The target was a probable thymidylate kinase from Methanococcales.

Target sequence: MFIVFEGIDGSGKTTISKKLAKSINAFWTYEPSNSVVGELIRKILSGNVKVDDKTLALLFSADRIEHNKKIKEELRYRDVVCDRYLYSSIAYQSVAGVDEDFIRSINRYALKPDLVFLLICDIETALKRINTKDIFEKKEFLEKVQEKYLDLAKKEGFVIIDTTDRTVEDVYSEVFKTVKLRSNYGF

Starting minibinder sequence: MKSRRESDELWAAEDAEAAEDKARRAGSAGSPYSPDEQFFLYFFARAKMKELGTEGDETPAEFLERLR

In silico complex, binder last:
Amino acid sequence: MFIVFEGIDGSGKTTISKKLAKSINAFWTYEPSNSVVGELIRKILSGNVKVDDKTLALLFSADRIEHNKKIKEELRYRDVVCDRYLYSSIAYQSVAGVDEDFIRSINRYALKPDLVFLLICDIETALKRINTKDIFEKKEFLEKVQEKYLDLAKKEGFVIIDTTDRTVEDVYSEVFKTVKLRSNYGF
Amino acid sequence: MKSRRESDELWAAEDAEAAEDKARRAGSAGSPYSPDEQFFLYFFARAKMKELGTEGDETPAEFLERLR
Repeated sequence: MFIVFEGIDGSGKTTISKKLAKSINAFWTYEPSNSVVGELIRKILSGNVKVDDKTLALLFSADRIEHNKKIKEELRYRDVVCDRYLYSSIAYQSVAGVDEDFIRSINRYALKPDLVFLLICDIETALKRINTKDIFEKKEFLEKVQEKYLDLAKKEGFVIIDTTDRTVEDVYSEVFKTVKLRSNYGF
Repeated sequence: MKSRRESDELWAAEDAEAAEDKARRAGSAGSPYSPDEQFFLYFFARAKMKELGTEGDETPAEFLERLR
């Protein structure tokens, strides 16, 4: 089963996705991936160079194509849990001004997840968790990104989990139950 | 029910394994931000620079440094 975790920074995606993968003996992975293309993206994300926003969108798509090869191979033997995927590209890049239809078009062959968890949380809570200076502009940006994720959840049928004021164990228990229910009904 | 502060502290304390994996993903030399902030901060900077019309004038890292 191909399982994806999405959400804003500070929502708990990495913590929960790692716990789940360990628990069900799944292959844990992430995007941008550990490929050569993923390494280039991470250098760009450091912010020290000027790169056209459509160029970066294409690089995320290219990394995803290479990453899908690894995901498909691992799916022959075990479940895959992925921290960020196509929906991170749509949510962040469209809010940053890249046309969503362009993003979807260049990703038309991306492997479809069987299950997507959207982790949401109170924006002030998220900013506190990532230990960044809390300014109005950062808060406004994350609000727009989370709103975009919620719109995607309606269209794509994501499982939404609010992590505000909940323990890691409480949130993980809900995720694990959902995964077990989906595995028992086999699709 | 757990307090908001206790819940926030638990979520802000990523386990060492998760933090190490994020650092590997972030892998770039010369970044002025922590790996955990790099995804959000980049797109925030790009969005804001586009709004201000300054994309041709500076890099996202230079923009973010001015905000410190």

Nothing here was measured: all structures and effects on binding were computed predictions.

## Round 1: Lys2

The starting design served as the first reference. In its first helix, lysine 2, which rested against the target's Thr167, was mutated to glycine. Think of this as a neutral mutation for predicted binding. Gly2 made no lasting contact, suggesting that the lysine had contributed little. The reference stayed unchanged.

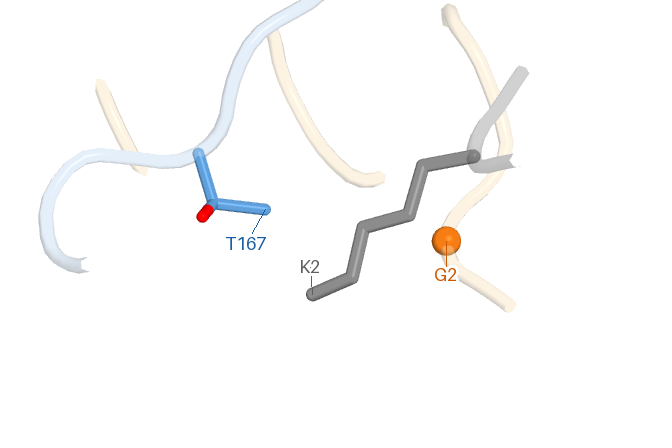
Lysine 2 to glycine beside Thr167, with the old side chain gray, the new residue orange and the target blue. Only one of the repeated predictions is pictured each time, with dashes for its possible hydrogen bonds; the text follows the consensus of the predictions, so the two can differ.

## Round 2: Phe40

In the second helix, phenylalanine 40 was mutated to glutamate. It had packed against the target's Asp9, Ile130, Lys138, Phe141 and Leu142, with a backbone hydrogen bond to Asp9. In the prediction, the variant seemed to bind far more strongly than the reference, which it replaced.

Glu40 hydrogen-bonded to the target's Tyr92 and Asp9 backbone and formed a salt bridge with Lys138. Satisfying these polar groups probably outweighed losing the ring and placing a negative charge near Asp9.

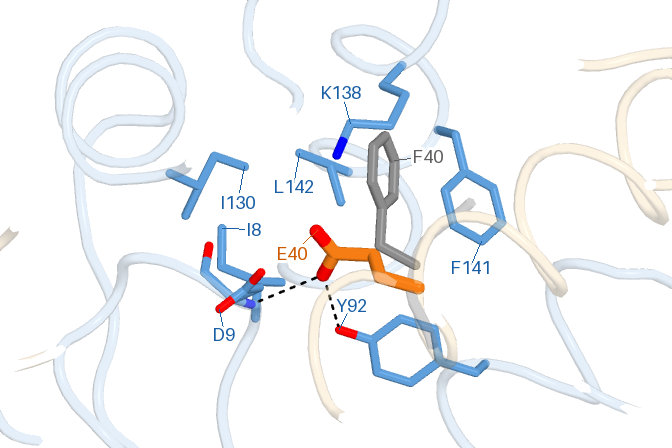
Phenylalanine 40 to glutamate among target residues including Asp9, Tyr92 and Lys138.

## Round 3: Phe44

Next came phenylalanine 44 to isoleucine, one turn along, where the ring lay against the target's Ile135, Glu137, Lys138 and Phe141. The predicted call was little change in binding, and the mutation was not kept. Ile44 still touched Lys138 and Phe141, so a smaller hydrophobic side chain apparently sufficed.

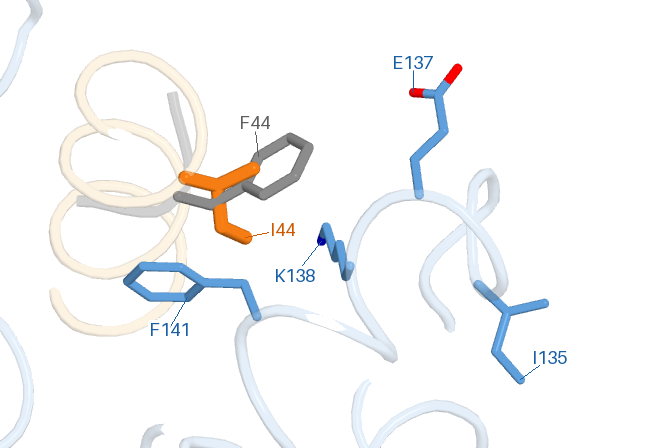
Phenylalanine 44 to isoleucine with the target's Ile135, Glu137, Lys138 and Phe141.

## Round 4: Asp36

Aspartate 36, in the second helix, was mutated to leucine. It had formed salt bridges with the target's Lys13 and Arg84 and a hydrogen bond with Thr14, while lying near Asp9 and Asp83. When leucine was introduced, we saw looser predicted binding, so aspartate stayed.

Leu36 touched the target's Asp9 and Ile130. Nonpolar packing was probably a poor substitute for pairing with the positive charges.

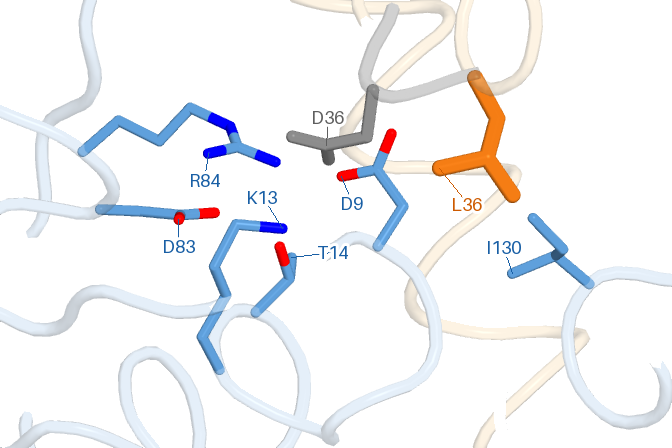
Aspartate 36 to leucine near the target's Lys13, Thr14, Arg84 and Ile130.

## Round 5: Arg4

Arginine 4, in the first helix, was mutated to asparagine. It had made salt bridges with the target's Asp122 and Asp165 and a hydrogen bond with Thr125. In this variant, the modelled association was about as strong as in the reference, which was retained. Asn4 touched and hydrogen-bonded to Asp165, and the salt bridges appeared dispensable.

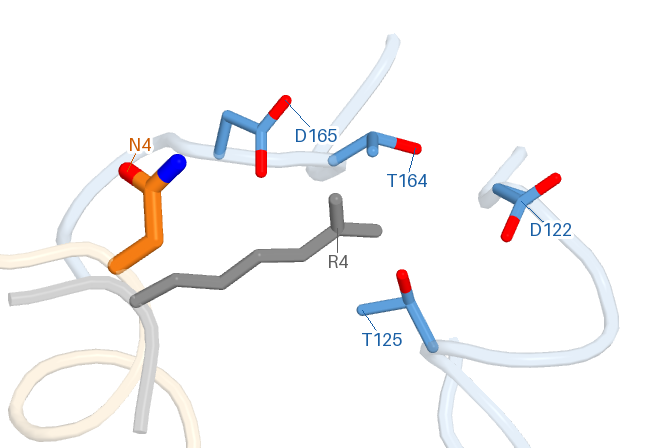
Arginine 4 to asparagine with the target's Asp122, Thr125 and Asp165.

## Round 6: Asp15

Aspartate 15, a first-helix residue hydrogen-bonded to the target's Thr15, was mutated to glutamate. The predicted affinity exceeded that of the reference, and the mutation was carried forward.

Glu15 kept those bonds, added one to the backbone of Thr15 and packed against the target's Gly12. The extra methylene probably gave it the reach to do so, although it also approached the target's negative Asp9.

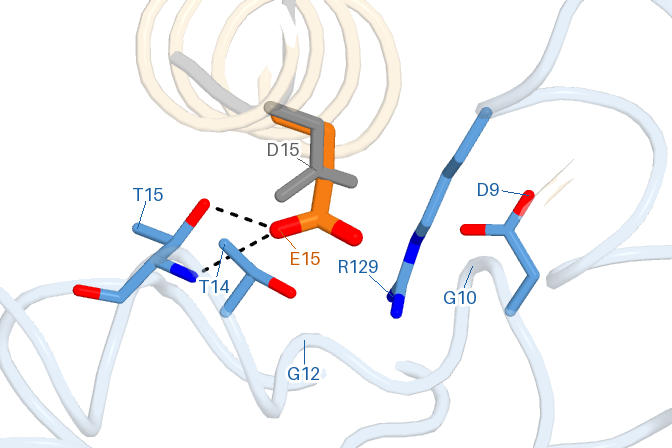
Aspartate 15 to glutamate near the target's Asp9, Gly12 and Thr15.

## Round 7: Asp36

Aspartate 36, still paired with the target's Lys13 and Arg84, was now mutated to asparagine. Think of this as a large downgrade to predicted binding, and it was not kept.

Asn36 hydrogen-bonded to the target's Thr14, but the salt bridges were gone. Asparagine has nearly the shape of aspartate without its charge. Together with the leucine result, this pointed to negative charge as the important property here.

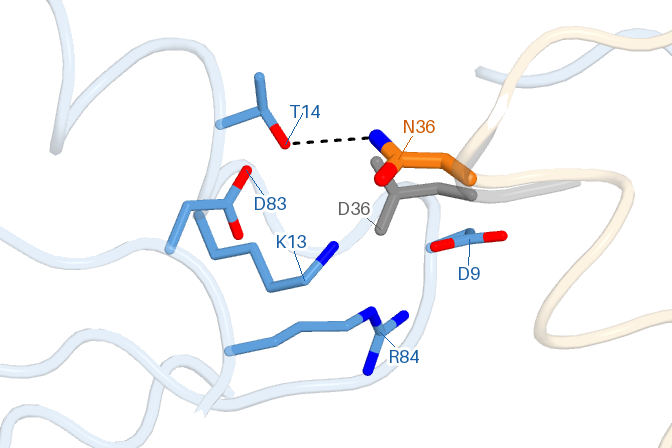
Aspartate 36 to asparagine with the target's Lys13, Thr14 and Arg84.

## Round 8: Glu15

Glutamate 15, which touched the target's Gly12 and hydrogen-bonded to Thr15, was mutated to serine. As modelled, the variant seemed to bind far less strongly than the reference, so glutamate remained.

Ser15 only grazed Thr15, and the binder's neighbouring Glu14 lost its bonds to the target's Thr15 and Lys19. Serine was probably too short to hold this network together, though the missing charge may also have mattered.

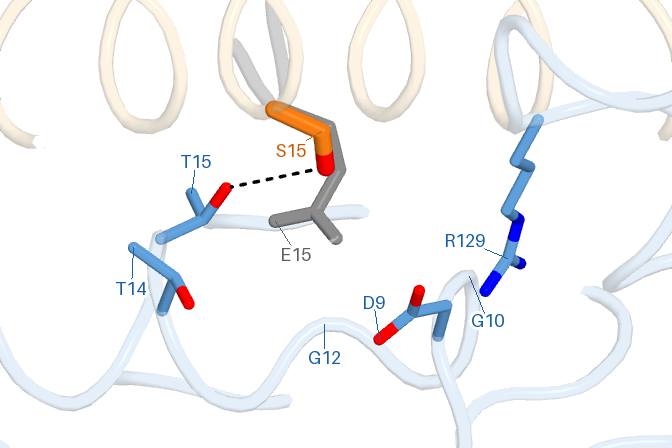
Glutamate 15 to serine near the target's Asp9, Gly12 and Thr15.

## Round 9: Ser7

This round looked at serine 7 to tryptophan, in the first helix, where serine hydrogen-bonded to the backbone of the target's Arg166. The predicted call was reduced binding, and the reference stood. Trp7 lay against the target's Asp165, Arg166 and Thr167 without that bond. Broader contact apparently did not repay the loss of a well-placed hydroxyl.

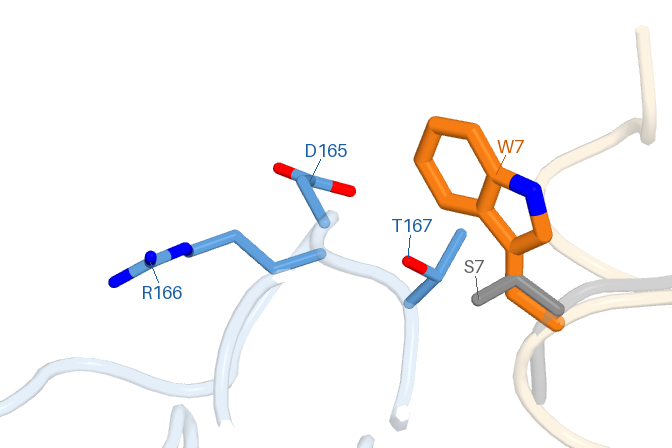
Serine 7 to tryptophan beside the target's Asp165, Arg166 and Thr167.

## Round 10: Ser28

Serine 28, in the loop after the first helix, had no persistent target contact and was mutated to methionine. With methionine introduced, we saw tighter predicted binding, and this variant became the reference.

Met28 packed against the target's Arg42, plausibly because a long, flexible side chain could reach a surface that serine could not. Contacts also shifted elsewhere, including new packing of the binder's Leu41 against the target's Phe136, so the gain may not have been purely local.

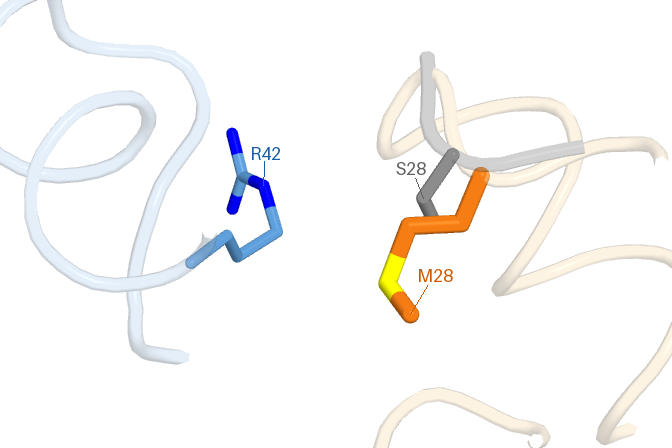
Serine 28 to methionine beside the target's Arg42.

## Round 11: Glu14

Glutamate 14, in the first helix, was mutated to histidine. It had contacted the target's Thr15 and formed a salt bridge with Lys19. In this variant, computed binding was about as strong as in the reference, which was retained. His14 kept the Thr15 contacts and exchanged the salt bridge for packing against the target's Val168, perhaps an even trade.

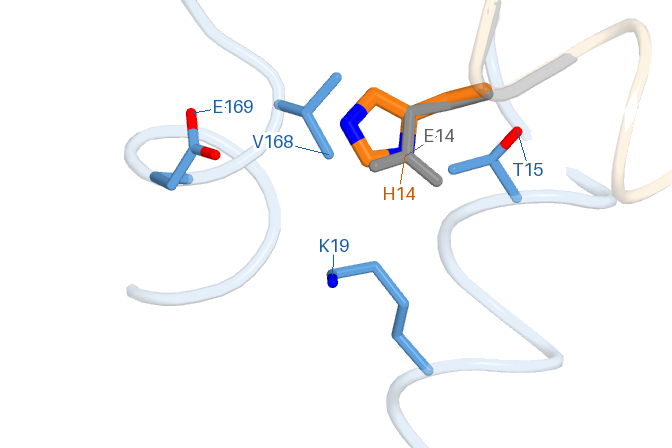
Glutamate 14 to histidine with the target's Thr15, Lys19 and Val168.

## Round 12: Arg68

At the binder's C-terminus, arginine 68 was mutated to phenylalanine. It had paired with the target's Asp134 and leaned on Phe136. The expected affinity roughly equalled that of the reference, so arginine stayed. Phe68 touched the target's Ile135 instead, and contacts gained along the binder's second helix may have offset the losses.

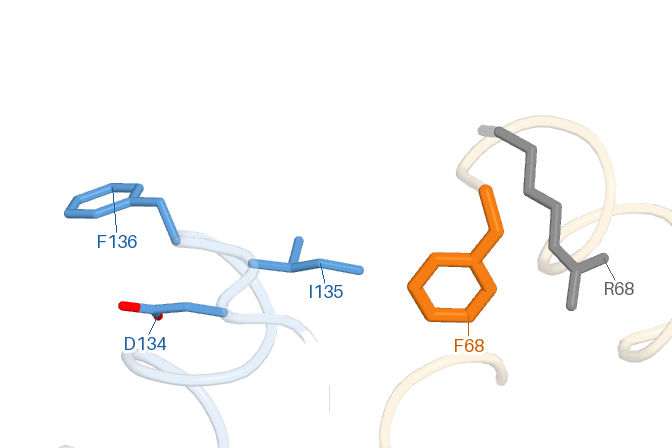
Arginine 68 to phenylalanine near the target's Asp134, Ile135 and Phe136.

## Round 13: Lys50

In the binder's second helix, lysine 50 was mutated to glycine. It had formed a salt bridge with the target's Asp53 and touched Ala96 and Gly97. Think of this mutation as neutral for predicted binding, and it was not carried forward. Gly50 held none of those contacts, which suggested that they had added little.

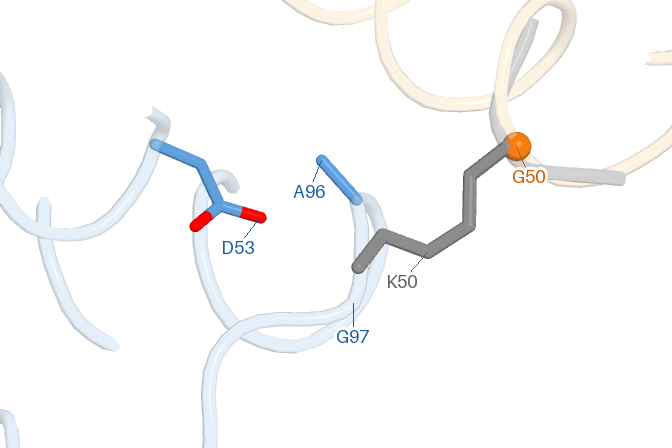
Lysine 50 to glycine with the target's Asp53, Ala96 and Gly97.

## Round 14: Glu40

Glutamate 40 was mutated to aspartate. It still hydrogen-bonded to the target's Tyr92 and Asp9 backbone and touched Leu142, but no longer paired with Lys138. The variant seemed, by prediction, to bind about as strongly as the reference, which stayed in place.

Asp40 preserved the hydrogen bonds and added a salt bridge with the target's Arg84. A carboxylate apparently mattered more here than side-chain length.

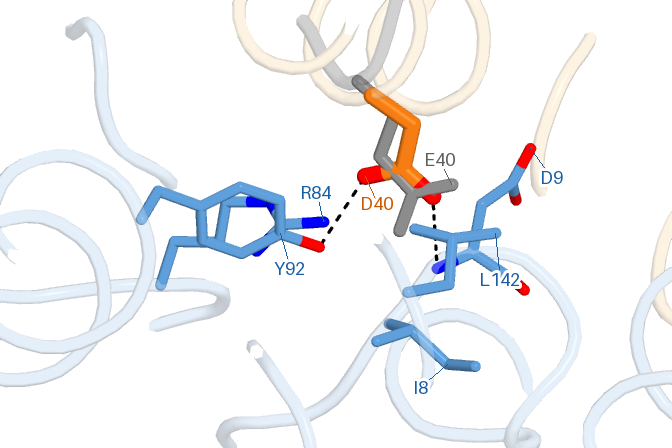
Glutamate 40 to aspartate among the target's Asp9, Arg84, Tyr92 and Leu142.

## Round 15: Ala26

Next came alanine 26 to serine, at the end of the first helix. Alanine packed against the target's Tyr30 and Arg42 and hydrogen-bonded to them through its backbone. The predicted call was essentially unchanged binding, and alanine was kept. Ser26 made the same contacts, probably because a small added hydroxyl left the backbone undisturbed.

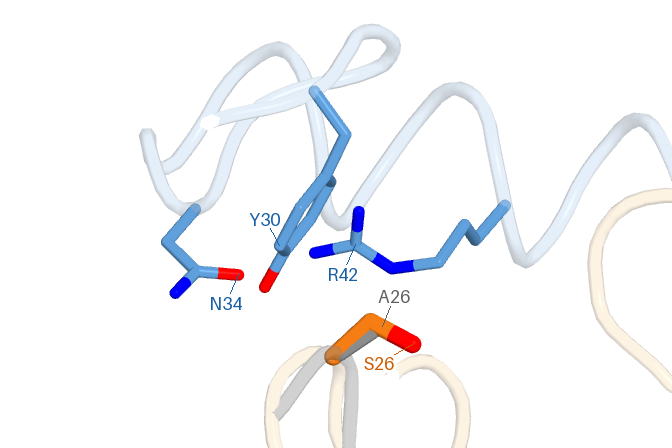
Alanine 26 to serine near the target's Tyr30, Asn34 and Arg42.

## Round 16: Leu41

Leucine 41, in the second helix, rested against the target's Phe136 and Lys138 and was mutated to arginine. When arginine was introduced, we saw steady predicted binding, and the reference was unchanged. Arg41 instead formed a salt bridge with the target's Asp134, which may have balanced the lost packing.

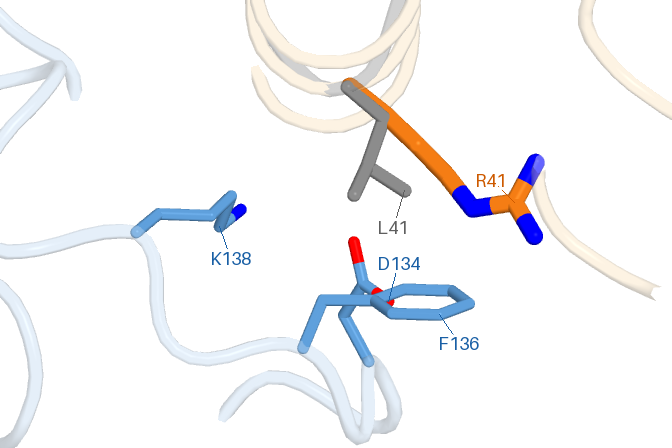
Leucine 41 to arginine with the target's Asp134, Phe136 and Lys138.

## What the predictions favored

The best design combined phenylalanine 40 to glutamate, aspartate 15 to glutamate and serine 28 to methionine. It was predicted to bind far better than the start, with a confidently modelled interface.

Final sequence: MKSRRESDELWAAEEAEAAEDKARRAGMAGSPYSPDEQFELYFFARAKMKELGTEGDETPAEFLERLR

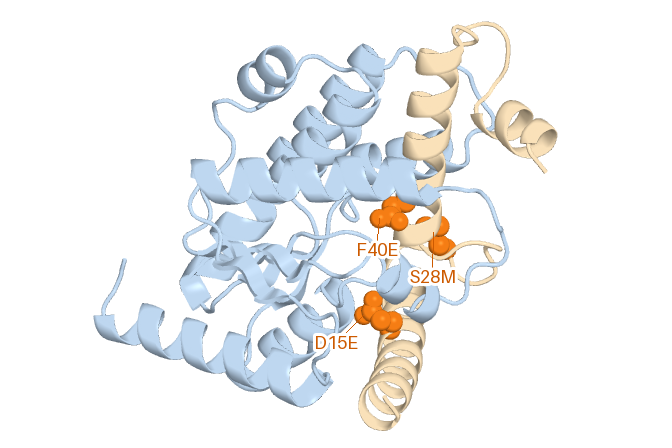
The final complex, with the target pale blue, the binder pale orange and side chains that differ from the start as orange spheres.

The predictions favored well-placed carboxylates on the binder: aspartate at 36 facing the target's Lys13 and Arg84, either acid at 40 bonding to Tyr92 and the Asp9 backbone, and the longer glutamate at 15 reaching Gly12 and Thr15. They also favored a small hydrogen-bonding serine at 7 and methionine at 28 against the target's Arg42.

The binder's aromatic Trp11, Phe39, Tyr42 and Phe43 supplied broad packing, although they were never mutated and their importance remained an inference. Binder positions 2, 4, 14, 26, 41, 44, 50 and 68 each tolerated the one substitution tried. The predictions argued against removing the charge at 36, shortening 15 to serine, placing a bulky ring at 7, or leaving phenylalanine at 40, where the target offered polar partners.